Mutating a nanobody against a Streptomyces carrier domain

The target, a carrier domain-containing protein from Streptomyces: MELTAIVADVLGIAPERVVDSARPGELENWDSVRHVHLIMRLEKQYGVSFDYAEMTRLTSVGDIRSALREKGADTGVARGGETGGRSGGESGAEPAARAENGNV

The starting nanobody: QVQLQESGGGLVQPGGSLRLSCTASESGILILNMGWYRQISGKERELVARIDYLTGDTDYSDSVKGRFTITRDNTKNTVYLQMNSLKRGDTAVYYCNADYILTGREKNIWGQGTQVTVSS

The site is a mostly helical face of the target, taking in Ser32, Val33, His35, Val36, His37, Met40 and Tyr52, with loop residues Pro24, Gly25 and Asp31 along one edge. The nanobody's CDR2 covers that edge, while CDR1 and CDR3 lie against the helices. Numbering is sequential along each chain and follows no antibody scheme.

The structures and effects described here come from a computational model and have not been verified by experiment. Each mutant is built on, and compared with, the best design so far, which I call the template.

We begin with L32I and G104V. Leu32 in CDR1 rests against the target's Ser32, Val33 and Val36 and hydrogen-bonds to the serine through its backbone; the backbone of Gly104 in CDR3 bonds to target Tyr52. This mutant looks like a far worse binder in the prediction, which finds no reliable placement for it. Both new residues are beta-branched and may crowd the backbone, but their effects cannot be separated.

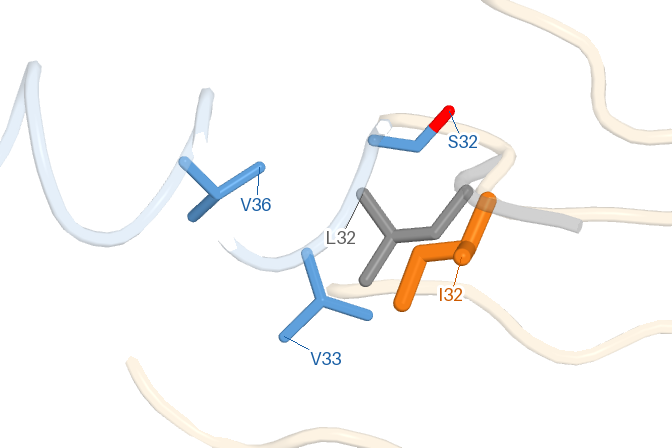
L32I beside target Ser32, Val33 and Val36, with the old side chain gray, the new one orange and target residues blue. The close-ups each come from a single predicted structure, whose polar contacts are dashed; some don't hold up in repeat predictions, and the text doesn't count them.

T103K changes a CDR3 threonine whose backbone bonds to target Tyr52. Predicted binding is about the same, so the template stands. The lysine only grazes the tyrosine, suggesting that this position tolerates change.

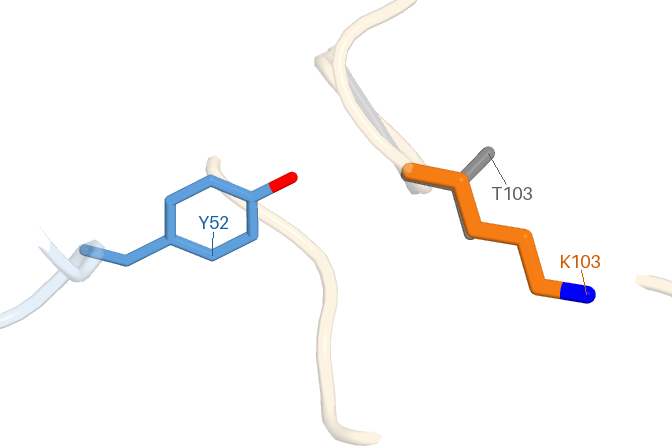
T103K with target Tyr52.

L54R replaces a CDR2 leucine that lies against target Pro24, Ser32 and His35, with a backbone bond to the serine. The model reports severely impaired binding and cannot settle on a complex. A long, charged side chain is plausibly a poor substitute for compact hydrocarbon against the proline and histidine rings.

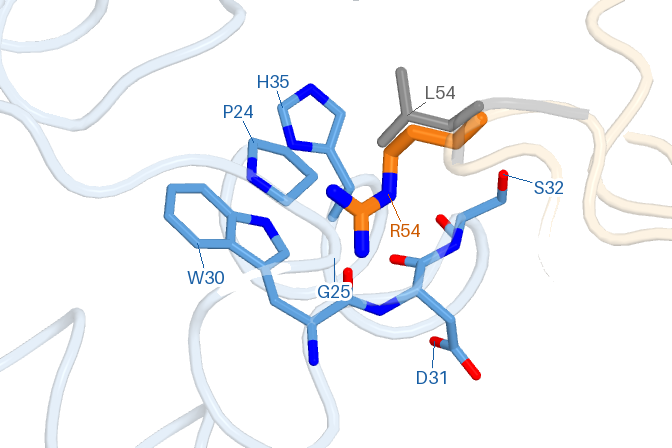
L54R, overlaid on the template's pose, with target Pro24, Gly25, Trp30, Asp31, Ser32 and His35.

L32F puts an aromatic ring in place of the leucine that meets target Ser32, Val33 and Val36. The complex is predicted to be far less tight, and its geometry becomes uncertain. Phenylalanine is still hydrophobic, so shape is the likely problem.

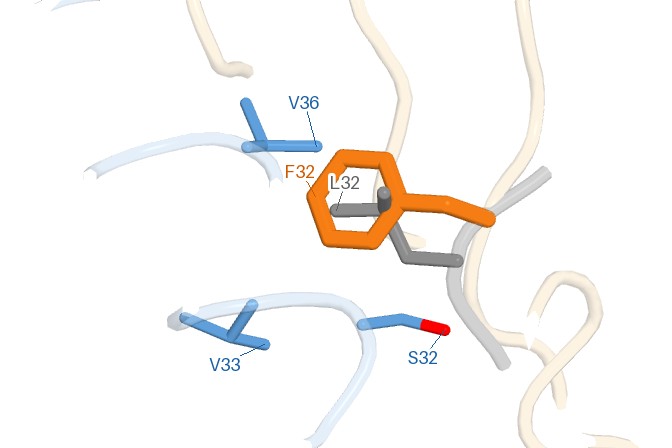
L32F with target Ser32, Val33 and Val36.

I101L alters the CDR3 isoleucine that sits on target Val36, Met40 and Tyr52. This mutant is expected to bind more strongly and becomes the template. Leucine keeps Val36 and Tyr52 and, in this model, touches Met55 instead of Met40. Moving the branch one carbon outward probably fits the hydrophobic patch better.

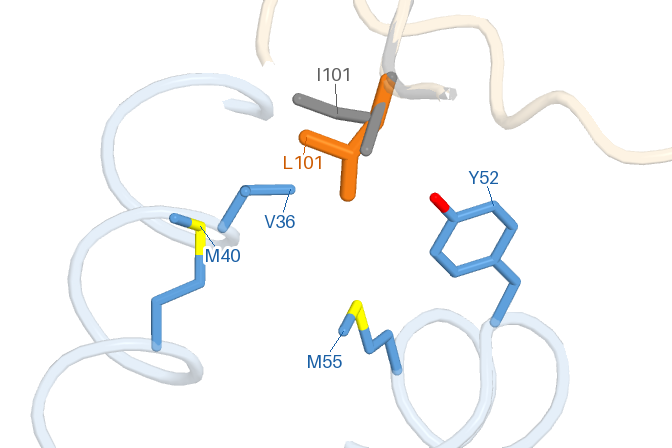
I101L with target Val36, Met40, Tyr52 and Met55.

Next, G28D is paired with L32F. Gly28 in CDR1 just brushes target Tyr52, while Leu32 is seated on Ser32 and the two valines. The mutant looks like a far worse binder in the model, with no dependable docking. L32F did as much alone, so we learn little about the aspartate.

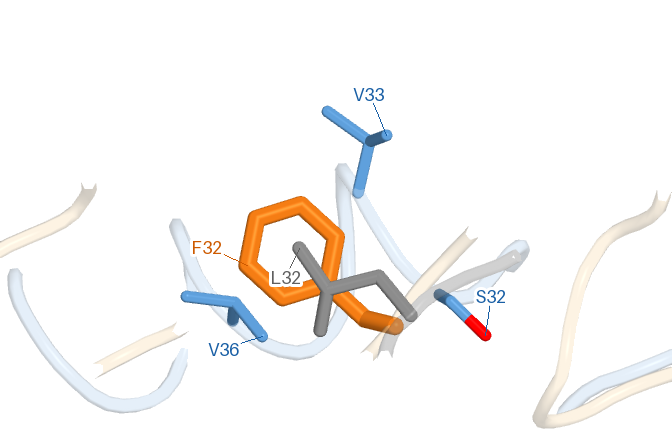
L32F with target Ser32, Val33 and Val36.

L32I now comes with E106D, which shortens a CDR3 glutamate that touches and hydrogen-bonds to target His37. Predicted binding is much looser, and the arrangement of the chains is again unresolved. Aspartate may fall short of the histidine, but both L32I mutants have now fared this way, pointing to the leucine's seat on the valines.

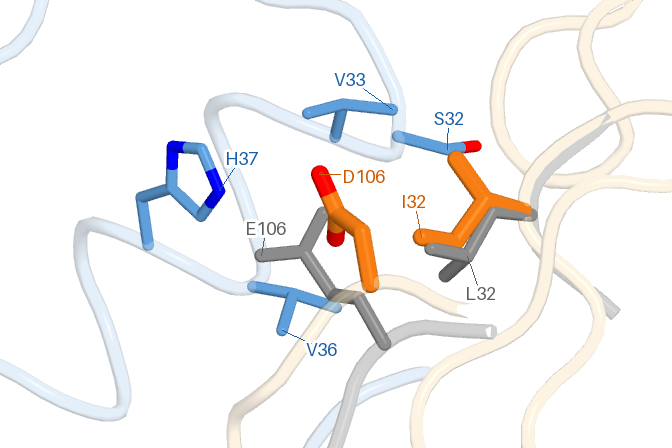
L32I and E106D, overlaid on the template's pose, with target Ser32, Val33, Val36 and His37.

T103K and G104R replace the neighboring residues whose backbones bond to target Tyr52. The model reports improved binding, and both mutations enter the template. Lys103 makes no lasting contact here, but Arg104 lies along target Met40 and Met55, forms a salt bridge with Glu43 and bonds to the backbone of Phe50. Since T103K alone was neutral earlier, the arginine is the likely cause: its stem covers hydrophobic surface and its tip finds polar partners.

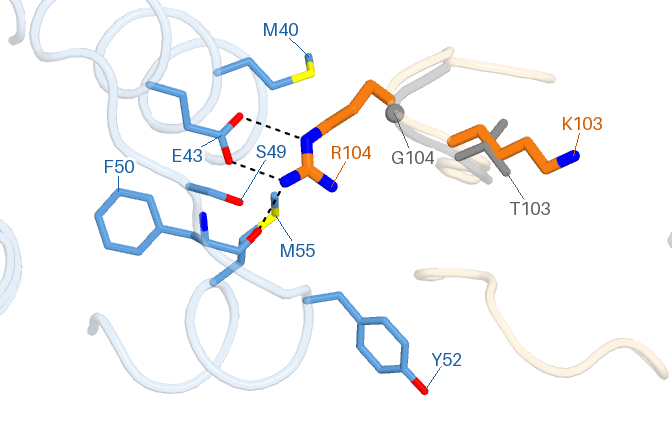
G104R and T103K with target Met40, Glu43, Ser49, Phe50, Tyr52 and Met55.

L54Y and E106N change the leucine on target Pro24, Ser32 and His35 and the glutamate bonded to His37. The computed complex is far less tight. Tyr54 keeps Ser32 and His35 and bonds to the backbone of target Thr56, but leaves Pro24; Asn106 loses His37 and merely skims Val33 and Val36. Either loss could matter, and the new hydrogen bond evidently does not compensate.

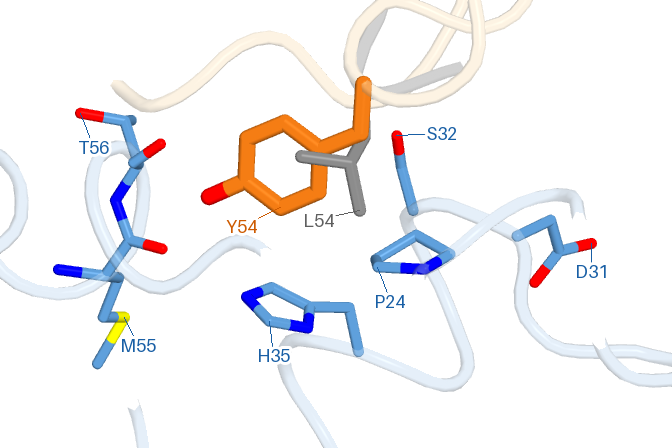
L54Y with target Pro24, Asp31, Ser32, His35, Met55 and Thr56.

D52Y comes with E106S, again replacing the partner of target His37. Asp52 in CDR2 hydrogen-bonds to the side chain and backbone of target Ser32, despite sitting near the like-charged Asp31. This mutant is expected to bind far less strongly, and no credible complex emerges. Tyrosine removes the repulsion but probably cannot reproduce the aspartate's bonds, though the serine may share the blame.

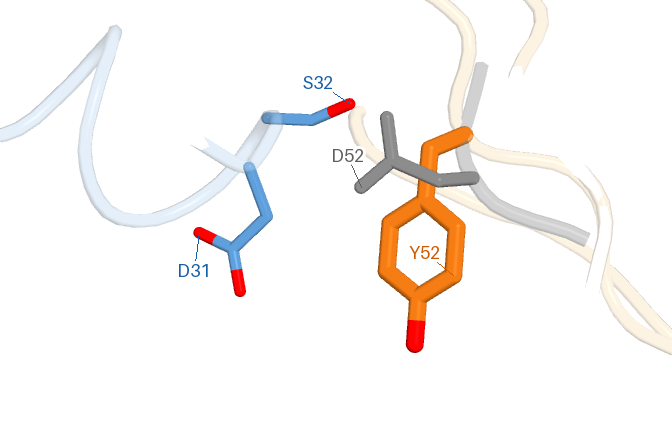
D52Y with target Asp31 and Ser32.

T55N changes a CDR2 threonine resting on target Pro24 and Gly25, and R104K swaps out the arginine spanning Met40, Met55, Glu43 and Phe50. In the prediction, the mutant looks neither better nor worse, and the template stays. Lys104 keeps the salt bridge and the Phe50 bond and contacts Tyr52 and Met55, so a long cation of either kind seems to serve. Asn55 retains Pro24 and bonds to the backbone of target Trp30, while binder Leu54 picks up Asp31.

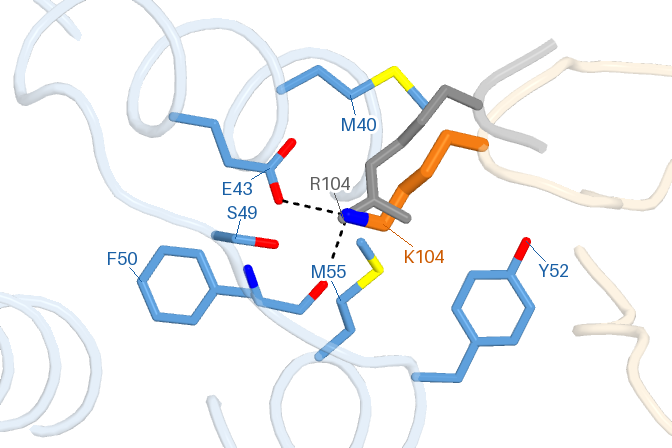
R104K with target Met40, Glu43, Ser49, Phe50, Tyr52 and Met55.

L30F and R104W make aromatics of a CDR1 leucine lying on target Tyr52 and Met55 and of the arginine paired with Glu43. Predicted binding is looser. Phe30 keeps the leucine's partners, and Trp104 spreads over target Ile39, Met40, Phe50, Asp51, Tyr52 and Met55. However, the salt bridge and Phe50 hydrogen bond are gone, and binder Leu101 loses Met40, which it touches in the current template. Broader packing seems not to replace the polar pairing, although L30F may contribute.

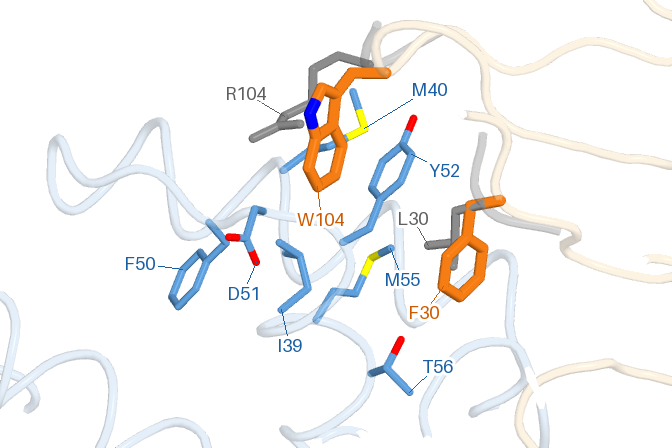
R104W and L30F with target Ile39, Met40, Phe50, Asp51, Tyr52, Met55 and Thr56.

Y53I changes a CDR2 tyrosine in glancing contact with target Ser32, while E106R reverses the charge facing His37. The model reports essentially unaltered binding, and neither is kept. Ile53 is just as peripheral, and Arg106 leaves the histidine to rest on target Val33. The His37 bond therefore appears dispensable, which shifts suspicion in the earlier Glu106 mutants toward the accompanying mutations.

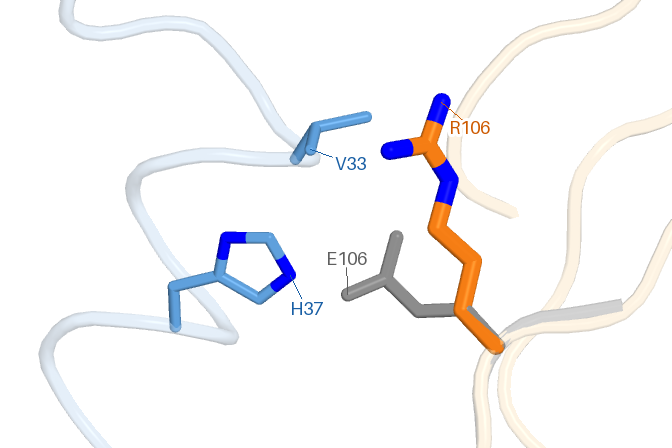
E106R with target Val33 and His37.

L30M replaces the leucine on target Tyr52 and Met55, and D57S a CDR2 aspartate at the fringe of Gly25. The computed complex is about as tight as the template's, which we retain. Met30 keeps both partners and adds Val36, Ser57 has no persistent contact, and binder Arg104 gains a backbone bond to Tyr52. A flexible hydrophobic residue seems an adequate substitute at position 30.

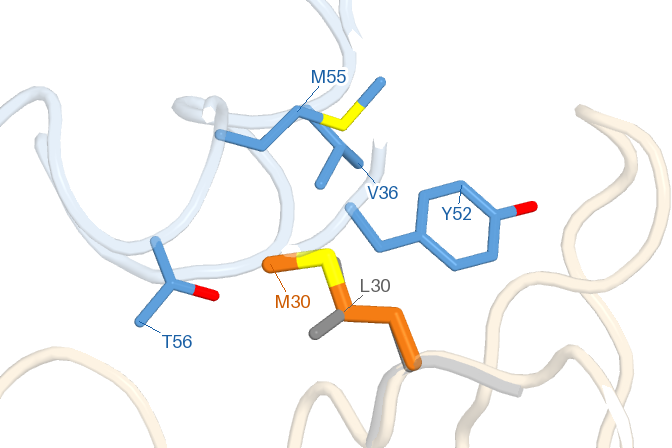
L30M with target Val36, Tyr52, Met55 and Thr56.

Y53F and L102R involve the tyrosine that brushes target Ser32 and a CDR3 leucine with no consistent target contact. This mutant is expected to bind more strongly and becomes the template. Phe53 makes no stable contact, and Arg102 only grazes target Tyr52. Elsewhere, Arg104 gains the backbone bond to Tyr52 but leaves Met55, and Leu54 loses its bond to Ser32. These contacts do not explain the gain, and neither mutation can be credited alone.

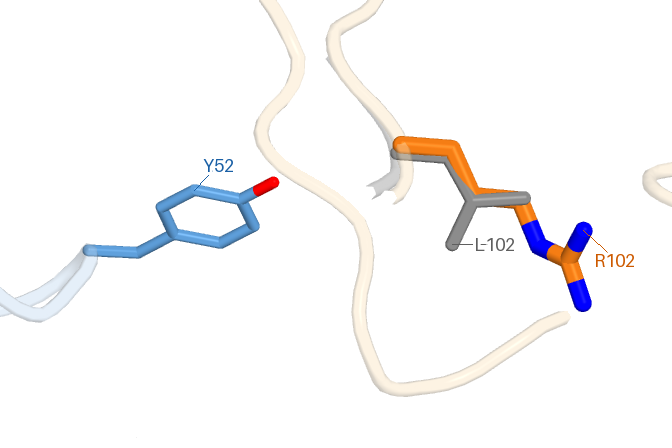
L102R with target Tyr52.

L30N and R104K change the leucine on target Tyr52 and Met55 and the arginine engaging Met40, Glu43, Phe50 and Tyr52. The mutant looks like a worse binder in the model. Asn30 keeps only Tyr52; Lys104 holds Glu43 and Phe50 but loses Met40 and Tyr52, and binder Leu101 and Lys103 also let go of that tyrosine. Lysine was tolerated earlier, so I suspect the polar asparagine on this hydrophobic patch, though the template has changed since.

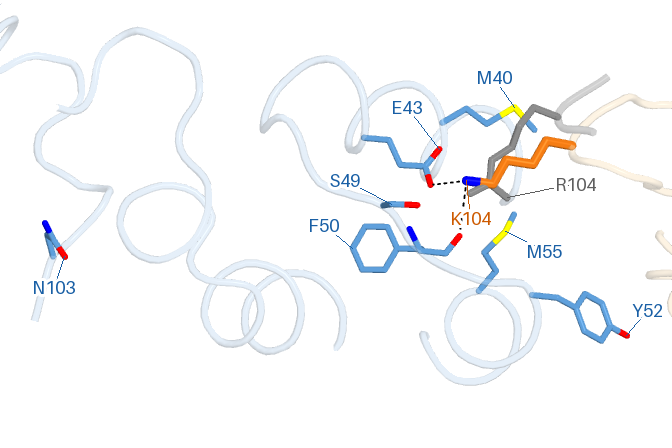
R104K with target Met40, Glu43, Ser49, Phe50, Tyr52, Met55 and Asn103.

D52E lengthens the aspartate bonded to target Ser32, and T55V removes the hydroxyl from the threonine on Pro24 and Gly25. Predicted binding is looser. Glu52 keeps the serine hydrogen bonds but now leans on target Asp31 instead of Ser32, Val55 loses Gly25, and Arg104 regains Met55. The longer acid may fit awkwardly, or the threonine may be missed; this pair cannot tell us which.

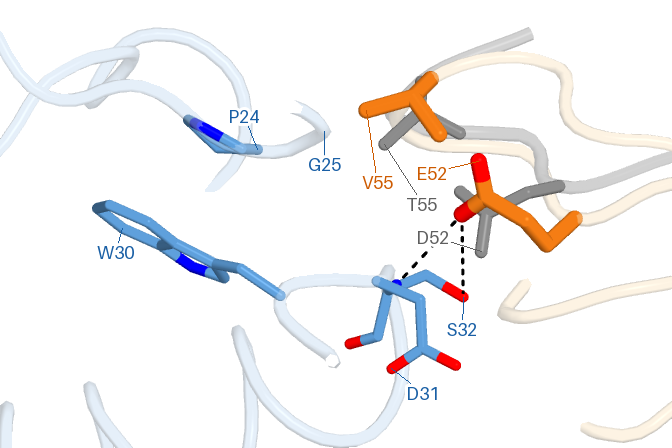
D52E and T55V with target Pro24, Gly25, Trp30, Asp31 and Ser32.

The best design overall carries Y53F, I101L, L102R, T103K and G104R. It is predicted to bind far better than the starting nanobody, with a confidently modelled interface.

Its sequence: QVQLQESGGGLVQPGGSLRLSCTASESGILILNMGWYRQISGKERELVARIDFLTGDTDYSDSVKGRFTITRDNTKNTVYLQMNSLKRGDTAVYYCNADYLRKRREKNIWGQGTQVTVSS

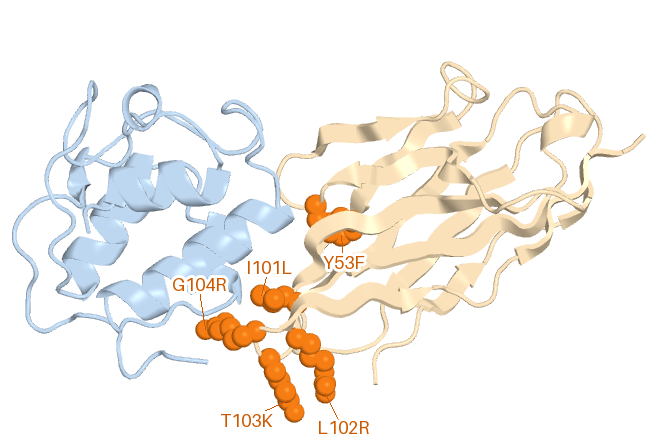
The final complex, with the target pale blue, the nanobody pale orange and the side chains that differ from the start as orange spheres.

The predictions favor aliphatic side chains over the target's hydrophobic patch of Val33, Val36, Met40, Tyr52 and Met55. That means leucine at binder position 32, leucine over isoleucine at 101, and leucine or methionine at 30. At 104 they favor a long, positive side chain that pairs with target Glu43 and bonds to the Phe50 backbone; the best design uses arginine. In CDR2 they favor keeping Asp52 for its bonds to target Ser32, and Leu54 against Pro24 and His35. Binder positions 53, 55, 57, 103 and 106 appear more forgiving, and Phe53 with Arg102 is favored as a pair for reasons that remain unclear.

The clearest things to avoid are phenylalanine at binder position 32 and arginine at 54. Isoleucine at 32, tyrosine at 54, larger residues at 52, asparagine at 30, and valine or tryptophan at 104 also look unfavorable, though each was tested only alongside another mutation.